Biochemist: A phenylalanine on one of the target's helices lies against several side chains of our starting nanobody. The target is UPF0122 protein CVV04_02905, from Firmicutes bacterium HGW-Firmicutes-9.

The target sequence is: MDRLVELGQLMDWYGAFLTERQRSLVRQYAYEDCSLGEIAEREGISRQAVRDAILTAETELKNMESKLNLIETNEKLRVLIEQLDNTQLNEAQKDLLRQIRELVSEEEDGV

The nanobody, numbered sequentially along its chain, starts as: QVQLQESGGGLVQAGGSLRLSCAASGNVSRIKVMGWYRQAPGKEREFVAAINFFGNTAYADSVKGRFTISRDNAKNTVYLQMNSLKPEDTAVYYCASGPTGYWGQGTQVTVSS

Predicted starting complex, target first:
Amino acid sequence: MDRLVELGQLMDWYGAFLTERQRSLVRQYAYEDCSLGEIAEREGISRQAVRDAILTAETELKNMESKLNLIETNEKLRVLIEQLDNTQLNEAQKDLLRQIRELVSEEEDGV
Amino acid sequence: QVQLQESGGGLVQAGGSLRLSCAASGNVSRIKVMGWYRQAPGKEREFVAAINFFGNTAYADSVKGRFTISRDNAKNTVYLQMNSLKPEDTAVYYCASGPTGYWGQGTQVTVSS
């Protein structure tokens, strides 16, 4: 998996657990595709300080996933749900699958 | 639109114990992980412990073996049992939930020597 794609996924699941400063730097780097130099200029610190802060944040995010496994488990569930959806299901089974899919979904519309 | 309410903080002597609670209310079906962070005066907020809805746990090295996180699914509540407390454990302890990033107001823990 590309490093920036992986970092974005880690941010999606665990970013709330970083400090506000860490989130800001990682968002600029992973979501906004800013260079380390651009971030350093915006933040008024060196490129190396930006790199170090992002690496520290990435290490913390990876450590959380290694222990909590939310990303891995969610991906496995999505694969199993798709496989089950591709079988012959009766209406009761389809309804159970729909309920399971809603529990695994990251987005929720609340409508 | 999750509300997190911490409780159980207070003043305790070094070597003592406290139990923190964090009750979640509102739209709790989206919570996949809950945890504790702490912030001492003049320091950045740091991770303490987390538990996911499968029961897997994670701890900061500084608290491993002394603190235990647990959950009561029926009450949508997580607990932090803090044993063998040290003065360096003094901080405001915050409950947080994810992935959607809700935080409680914090509860003060003060460990006197």
């Amino acid at each position: 998996m590309d490093r920036l794609v992986e970092l974005g996924q880690l941010m999606d699941w665990y970013g709330a657990f970083l400090t506000e400063r860490q989130r800001s730097l990682v968002r600029q780097y992973a979501y906004e595709d800013c260079s380390l130099g651009e971030i350093a200029e915006r933040e008024g610190i060196s490129r190396q300080a930006v790199r170090d802060a992002i690496l520290t944040a990435e290490t913390e995010l990876k450590n959380m996933e290694s222990k909590l496994n939310l990303i891995e488990t969610n991906e496995k569930l999505r694969v199993l749900i798709e496989q089950l959806d591709n079988t012959q299901l009766n209406e009761a089974q389809k309804d159970l699958l729909r309920q399971i899919r809603e529990l695994v979904s990251e987005e929720e519309d609340g409508v | 639109q999750v509300q997190l309410q911490e409780s159980g903080g207070g003043l305790v002597q070094a070597g003592g114990s406290l139990r923190l609670s964090c009750a979640a209310s509102g739209n709790v079906s989206r919570i996949k992980v809950m945890g504790w962070y702490r912030q001492a005066p003049g320091k950045e907020r740091e991770f303490v412990a987390a538990i996911n809805f499968f029961g897997n746990t994670a701890y900061a090295d500084s608290v491993k073996g002394r603190f235990t996180i647990s959950r009561d699914n029926a009450k949508n509540t997580v607990y932090l049992q803090m044993n063998s407390l040290k003065p360096e454990d003094t901080a405001v302890y915050y409950c947080a939930s994810g992935p959607t990033g809700y935080w409680g107001q914090g509860t003060q823990v003060t460990v006197s020597s």

What surrounds that phenylalanine?

Structural biologist: All the structures and binding outcomes here are computed, with no measurement to confirm them. It is the target's Phe17, met by the binder's Val33, Tyr37 and Ala96. The binder's CDR2 lies along the target's Lys67, Leu68, Leu70 and Thr73, while CDR1 and CDR3 share the target's Trp13. This design is our first baseline.

Biochemist: If R30H and F54Y were adopted, would they be worth keeping?

Structural biologist: Not especially; predicted binding hardly changes, so the baseline stays. In CDR1, Arg30 forms a salt bridge with the target's Glu108, whereas histidine only brushes Glu102 and Glu107. In CDR2, Tyr54 keeps phenylalanine's contact with the target's Thr73 and adds Leu77. Either the effects cancel or neither matters much.

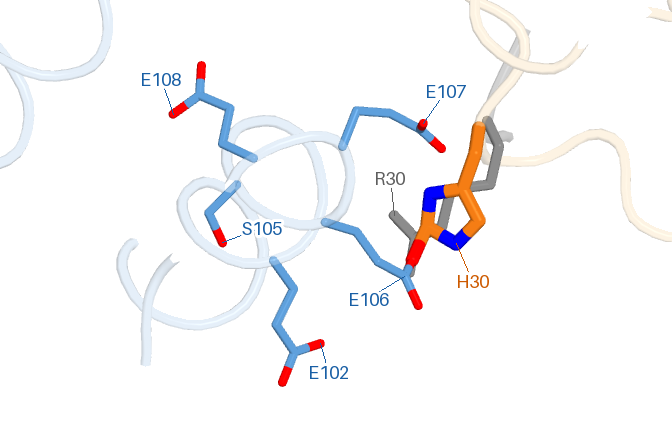
R30H near the target's Glu102, Glu107 and Glu108, with the old side chain gray, the new one orange and target residues blue. Each close-up shows one of several predicted models, with close polar atoms joined by dashes; the text goes by what most predictions agree on, which may be fewer bonds.

Biochemist: How would you describe the impact of Y59L?

Structural biologist: Negligible, most likely, and it is not kept. This CDR2 residue hydrogen-bonds to the target's Lys67 through its own backbone, which leucine does just as well.

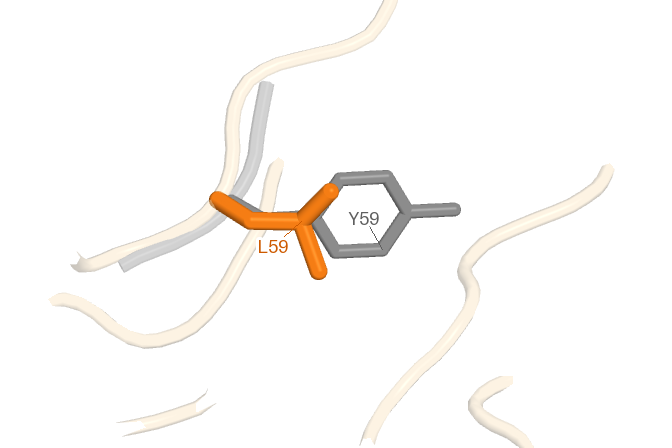
Y59L, with no target residue close enough to be drawn.

Biochemist: Can you tell me whether V33A with A58Y damages the interface?

Structural biologist: No, the pair is predicted to benefit binding and becomes the baseline. In CDR2, Ala58 reaches only the target's Lys67 and Leu68, but tyrosine's broad ring also covers Asn63 and Met64. In CDR1, Ala33 keeps the target's Phe17 and lets go of Leu70, while Arg30 settles against the target's Glu106. The wider coverage is a plausible cause, though neither change appears alone.

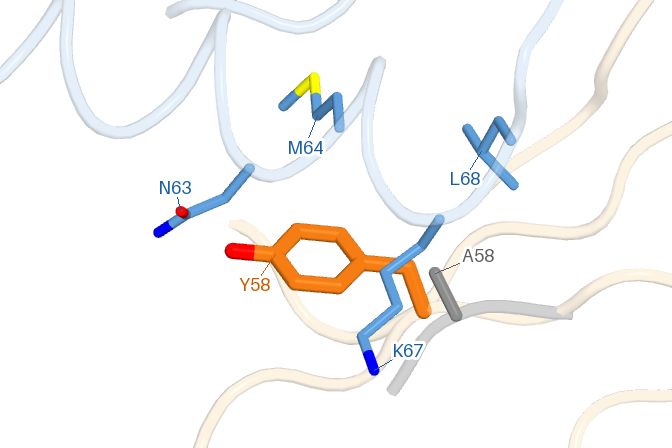
A58Y beside the target's Asn63, Met64, Lys67 and Leu68.

Biochemist: Is I51D with G98E deleterious to binding?

Structural biologist: Yes, the prediction is deleterious, and both are dropped. Asp51 in CDR2 loses isoleucine's faint contact with the target's Leu68. In CDR3, where glycine only grazes the target's Phe17, Glu98 lies against Ala16 and Phe17 and hydrogen-bonds to the Ala16 backbone. The binder's Ala33 loses Phe17. Putting carboxylates in nonpolar surroundings may cost more than the new bond returns.

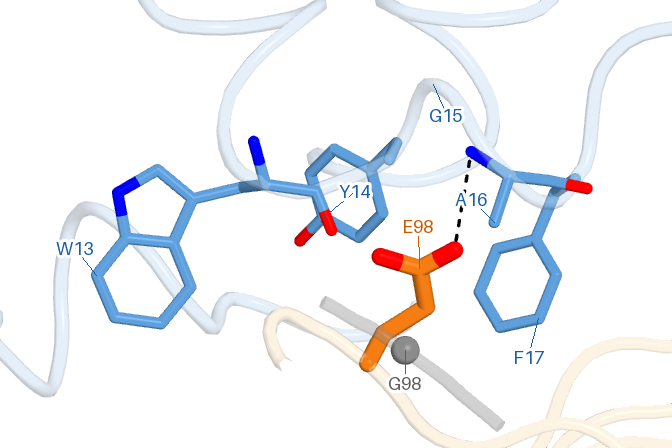
G98E beside the target's Trp13, Ala16 and Phe17.

Biochemist: Does S29H with Y58W weaken or strengthen the association?

Structural biologist: It weakens it greatly in the prediction, so the baseline stands. In CDR1, His29 trades serine's hydrogen bond to the target's Glu106 for contact with Leu103. Trp58 keeps the target's Asn63 and Lys67 but loses Met64 and Leu68. The bulkier indole may fit that hydrophobic patch poorly, though the lost bond could share the blame.

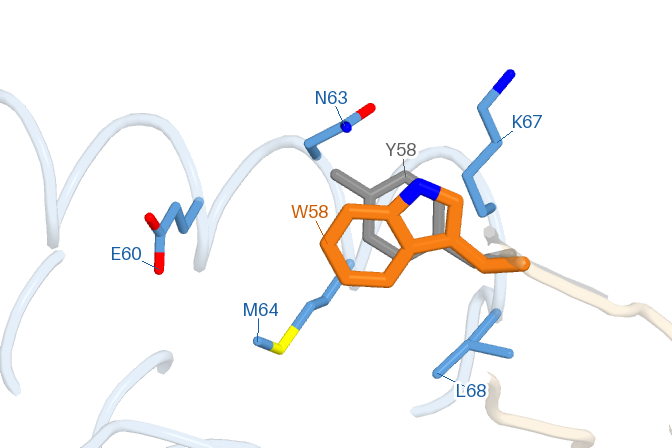
Y58W among the target's Asn63, Met64, Lys67 and Leu68.

Biochemist: How would you characterise the impact of F54T and S97G on the bound state?

Structural biologist: The modelled bound state is about as stable, and neither is kept. Thr54 gives up the target's Thr73, and position 97 in CDR3 goes from skimming Ala16 and Phe17 to skimming only Phe17. Meanwhile the binder's Ala50 and Phe53 meet the target's Leu68 and Leu70 respectively, perhaps compensating. A ring at 54 looks dispensable.

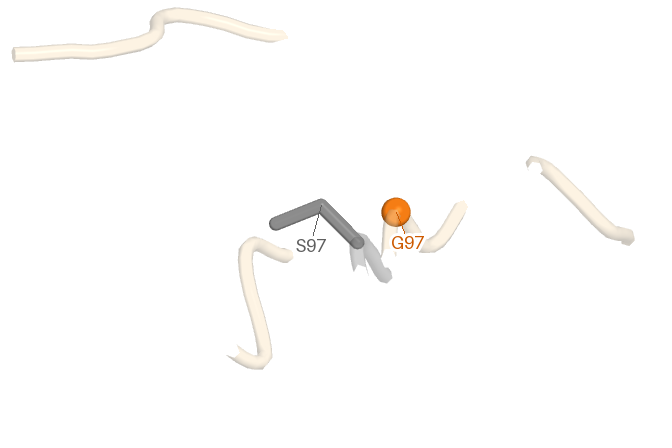
S97G, with no target residue near enough to appear.

Biochemist: Would I51M and N56E be worth adopting?

Structural biologist: No, predicted binding declines. Both are in CDR2. Met51 loses the light touch on the target's Leu68, and Glu56, like asparagine, only skirts Lys67 and Leu68, now with Asn69 too. It forms no salt bridge with the lysine. Such small contact differences don't explain the decline.

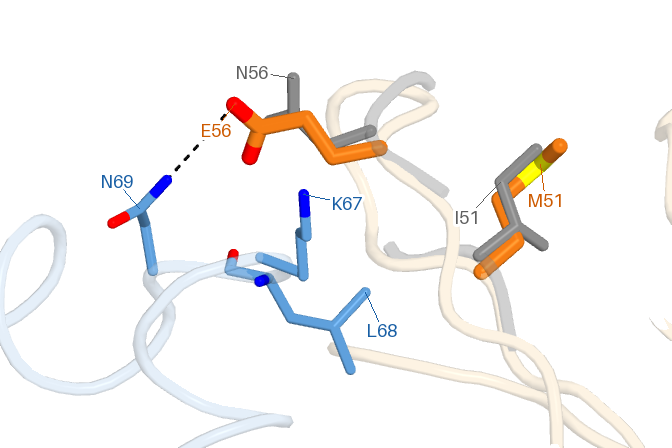
N56E and I51M with the target's Lys67, Leu68 and Asn69.

Biochemist: What is the impact of R30K with A50F?

Structural biologist: Negative, most likely, so we keep the baseline. Here Arg30 forms salt bridges with the target's Glu106 and Asp109, whereas lysine makes only a hydrogen bond to the Ser105 backbone. In CDR2, Phe50 presses against the target's Phe17, Met64 and Leu68, where alanine just reaches Leu68. The lost ion pairs may matter, or the ring may crowd the interface.

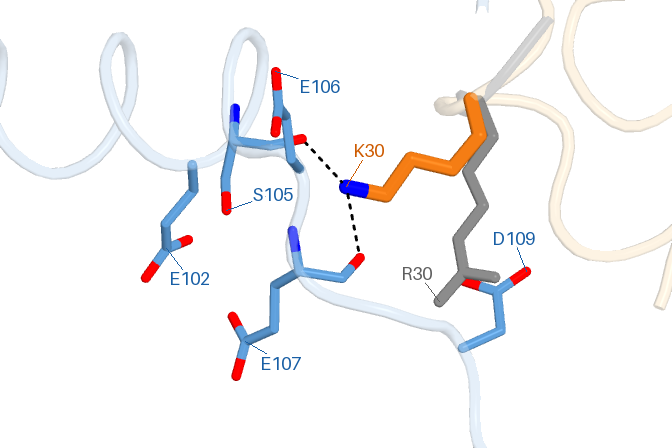
R30K near the target's Ser105, Glu106 and Asp109.

Biochemist: Does I51L damage the interface?

Structural biologist: No, binding likely holds, though the change is not adopted. Leucine keeps the same marginal contact with the target's Leu68, so a branched hydrophobic residue seems sufficient. The binder's Arg30 slips away from the target's Glu106 at no evident cost.

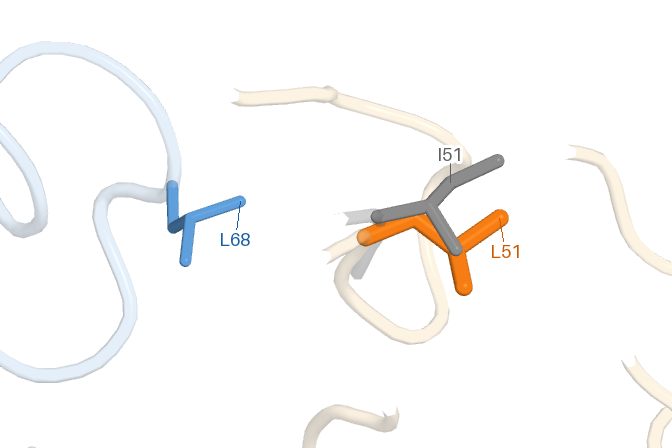
I51L next to the target's Leu68.

Biochemist: Is Y58F with G98D deleterious?

Structural biologist: Yes, it is predicted to be, and the baseline is unchanged. Phe58 meets the same target residues as tyrosine, Asp98 lies against the target's Phe17, and Arg30 again loses its close contact with the target's Glu106. I suspect the acid beside an aromatic ring, as with Glu98, but cannot exclude the missing hydroxyl at 58.

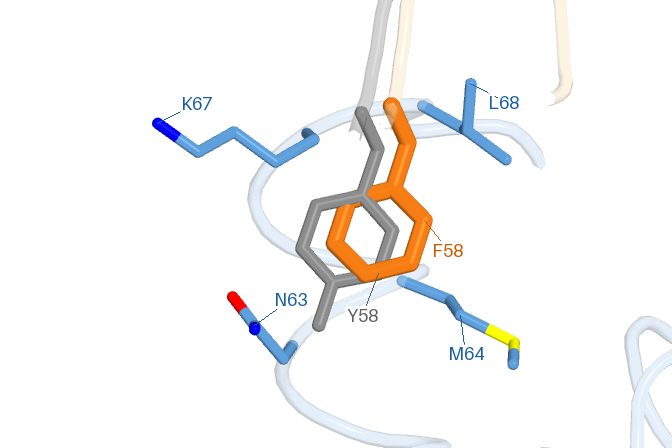
Y58F beside the target's Asn63, Met64, Lys67 and Leu68.

Biochemist: Does G101S weaken or strengthen the association?

Structural biologist: Neither, in the prediction, so we leave it out. Glycine and serine at this CDR3 position both merely brush the target's Ala16. Arg30 also eases off the target's Glu106, again without apparent consequence.

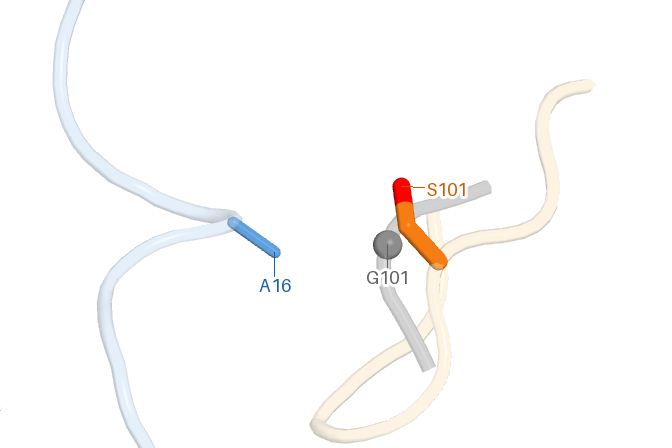
G101S near the target's Ala16.

Biochemist: How does G98L affect the bound state?

Structural biologist: The modelled bound state is stabilised, and this becomes the baseline. Where glycine offers no side chain, leucine nestles against the target's Tyr14, Phe17 and Leu70. The binder's Ala33 shifts from the target's Phe17 to Leu70, and Ala50 gains the target's Leu68. This is a lone change, so the credit is its own. It probably fills a hydrophobic hollow, which would also suit the acidic side chains poorly.

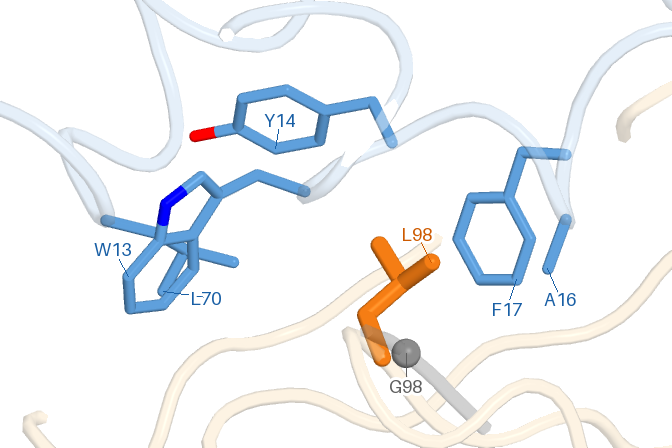
G98L among the target's Tyr14, Phe17 and Leu70.

Biochemist: Would F53R and N56S be worth keeping?

Structural biologist: Yes, predicted binding improves, and both join the baseline. The contacts don't show why. Neither phenylalanine nor arginine at 53, in CDR2, engages the target consistently, and Ser56 stays at the fringe of the target's Lys67 and Leu68. The binder's Ala50 even loses its hold on that leucine.

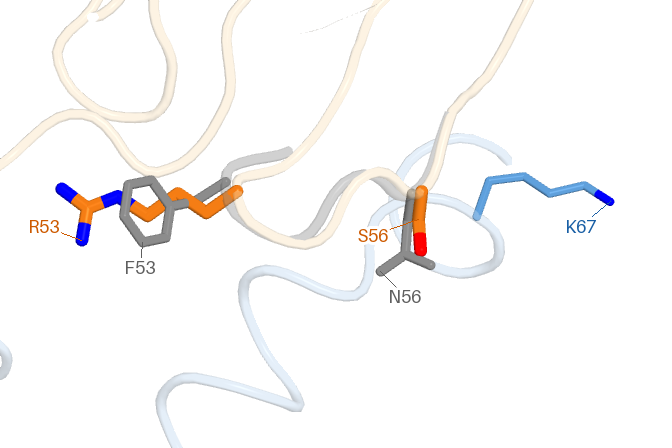
N56S and F53R with the target's Lys67.

Biochemist: How would you describe the impact of G35Y with S97R?

Structural biologist: Negative, most likely, and both are discarded. In CDR1, Tyr35 rests on the target's Phe17, which glycine only grazes. Arg97 just reaches the target's Asp109 and Val111, where serine makes no lasting contact. The binder's Ala50 gains Phe17 and Arg30 pairs with Asp109, but Tyr37 loses Phe17 and Lys32 loses the target's Leu70. Framework Glu44 moves its hydrogen bond from the target's Thr19 to the Glu20 backbone. The new ring may displace existing contacts.

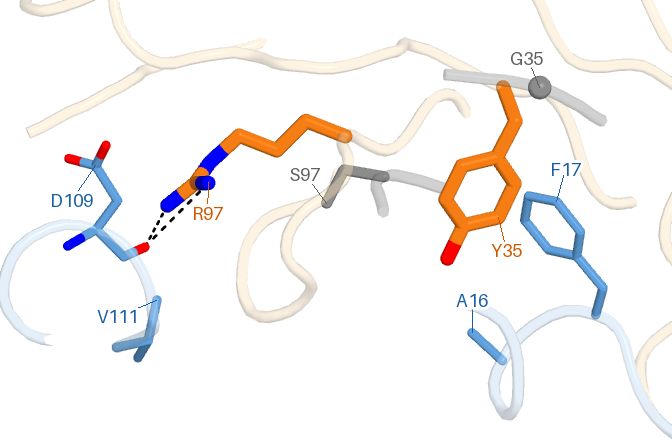
G35Y and S97R with the target's Ala16, Phe17, Asp109 and Val111.

Biochemist: Does L98V damage the interface?

Structural biologist: No, binding likely holds, but leucine stays. Valine keeps the target's Tyr14 and Phe17 while falling short of Leu70. The binder's Ala50 gains Phe17, Tyr37 loses it, and Glu44 leaves the target's Thr19. Hydrophobic contact with the two aromatic rings seems to matter more than length.

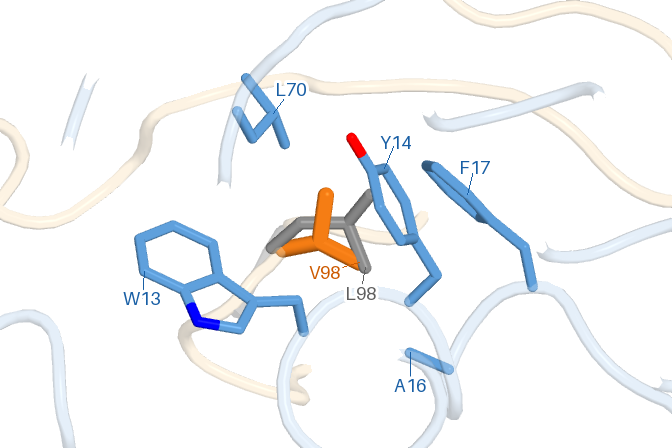
L98V beside the target's Tyr14, Phe17 and Leu70.

Biochemist: Is K32F deleterious to binding?

Structural biologist: No, it is predicted to be neutral and is not carried forward. Lys32 in CDR1 lies along the target's Leu70 and hydrogen-bonds to the Leu103 backbone. Phenylalanine keeps Leu70 and exchanges that bond for contacts with Trp13, Asn74 and Leu77, apparently an even trade.

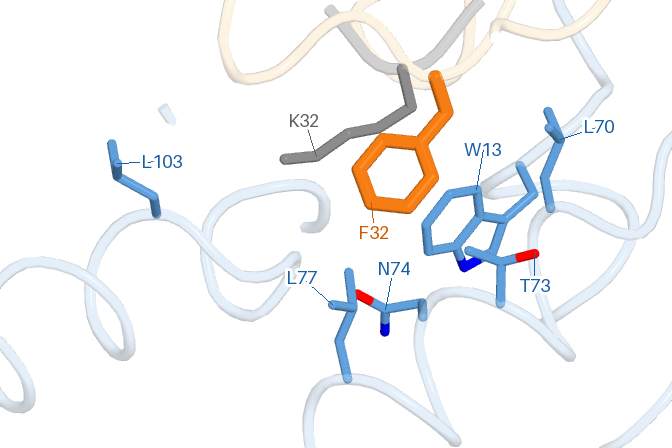
K32F among the target's Trp13, Leu70, Asn74, Leu77 and Leu103.

Biochemist: Which design comes out best overall?

Structural biologist: The one carrying V33A, F53R, N56S, A58Y and G98L. It is predicted to bind far better than the start, with a confidently modelled interface.

Its sequence is: QVQLQESGGGLVQAGGSLRLSCAASGNVSRIKAMGWYRQAPGKEREFVAAINRFGSTYYADSVKGRFTISRDNAKNTVYLQMNSLKPEDTAVYYCASLPTGYWGQGTQVTVSS

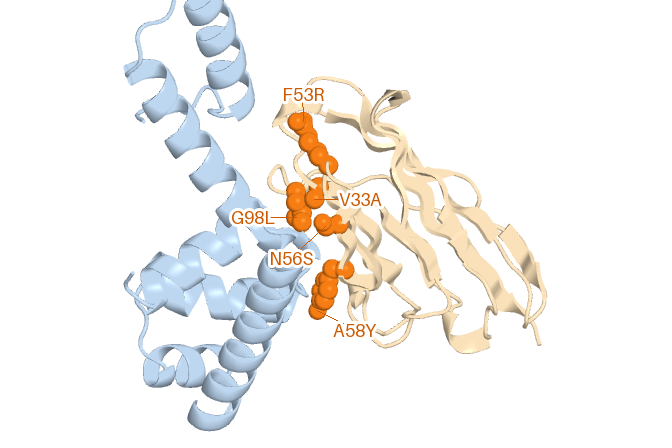
The whole final complex, with the target pale blue, the binder pale orange and side chains that differ from the start as orange spheres.

Biochemist: So what does this target want from a binder?

Structural biologist: The predictions favor hydrophobic cover around its Phe17, supplied by the binder's Tyr37, Phe47, Ala96 and Leu98, with Pro99 on the target's Trp13 and Ala33 on its Leu70. The clearest lesson is leucine or valine at 98. They also favor tyrosine at 58, spanning the target's Asn63, Met64, Lys67 and Leu68, and Arg53 with Ser56, though each arrives in a pair.

Polar contacts complete the interface. The binder's Glu44 hydrogen-bonds to the target's Thr19, Arg45 to the backbone of Ala16 and Leu18, Asn52 to that of Leu68, and Lys32 to that of Leu103, although phenylalanine serves equally at 32. Positions 54, 59 and 101 tolerate the substitutions tried.

The predictions disfavor designs with acids at 51, 56 or 98, methionine at 51, tryptophan at 58, or rings at 35 or 50 beside the target's Phe17. Each comes with a second change, so these remain cautions, but they suggest that extra contact helps only when the side chain suits the size and chemistry of its site.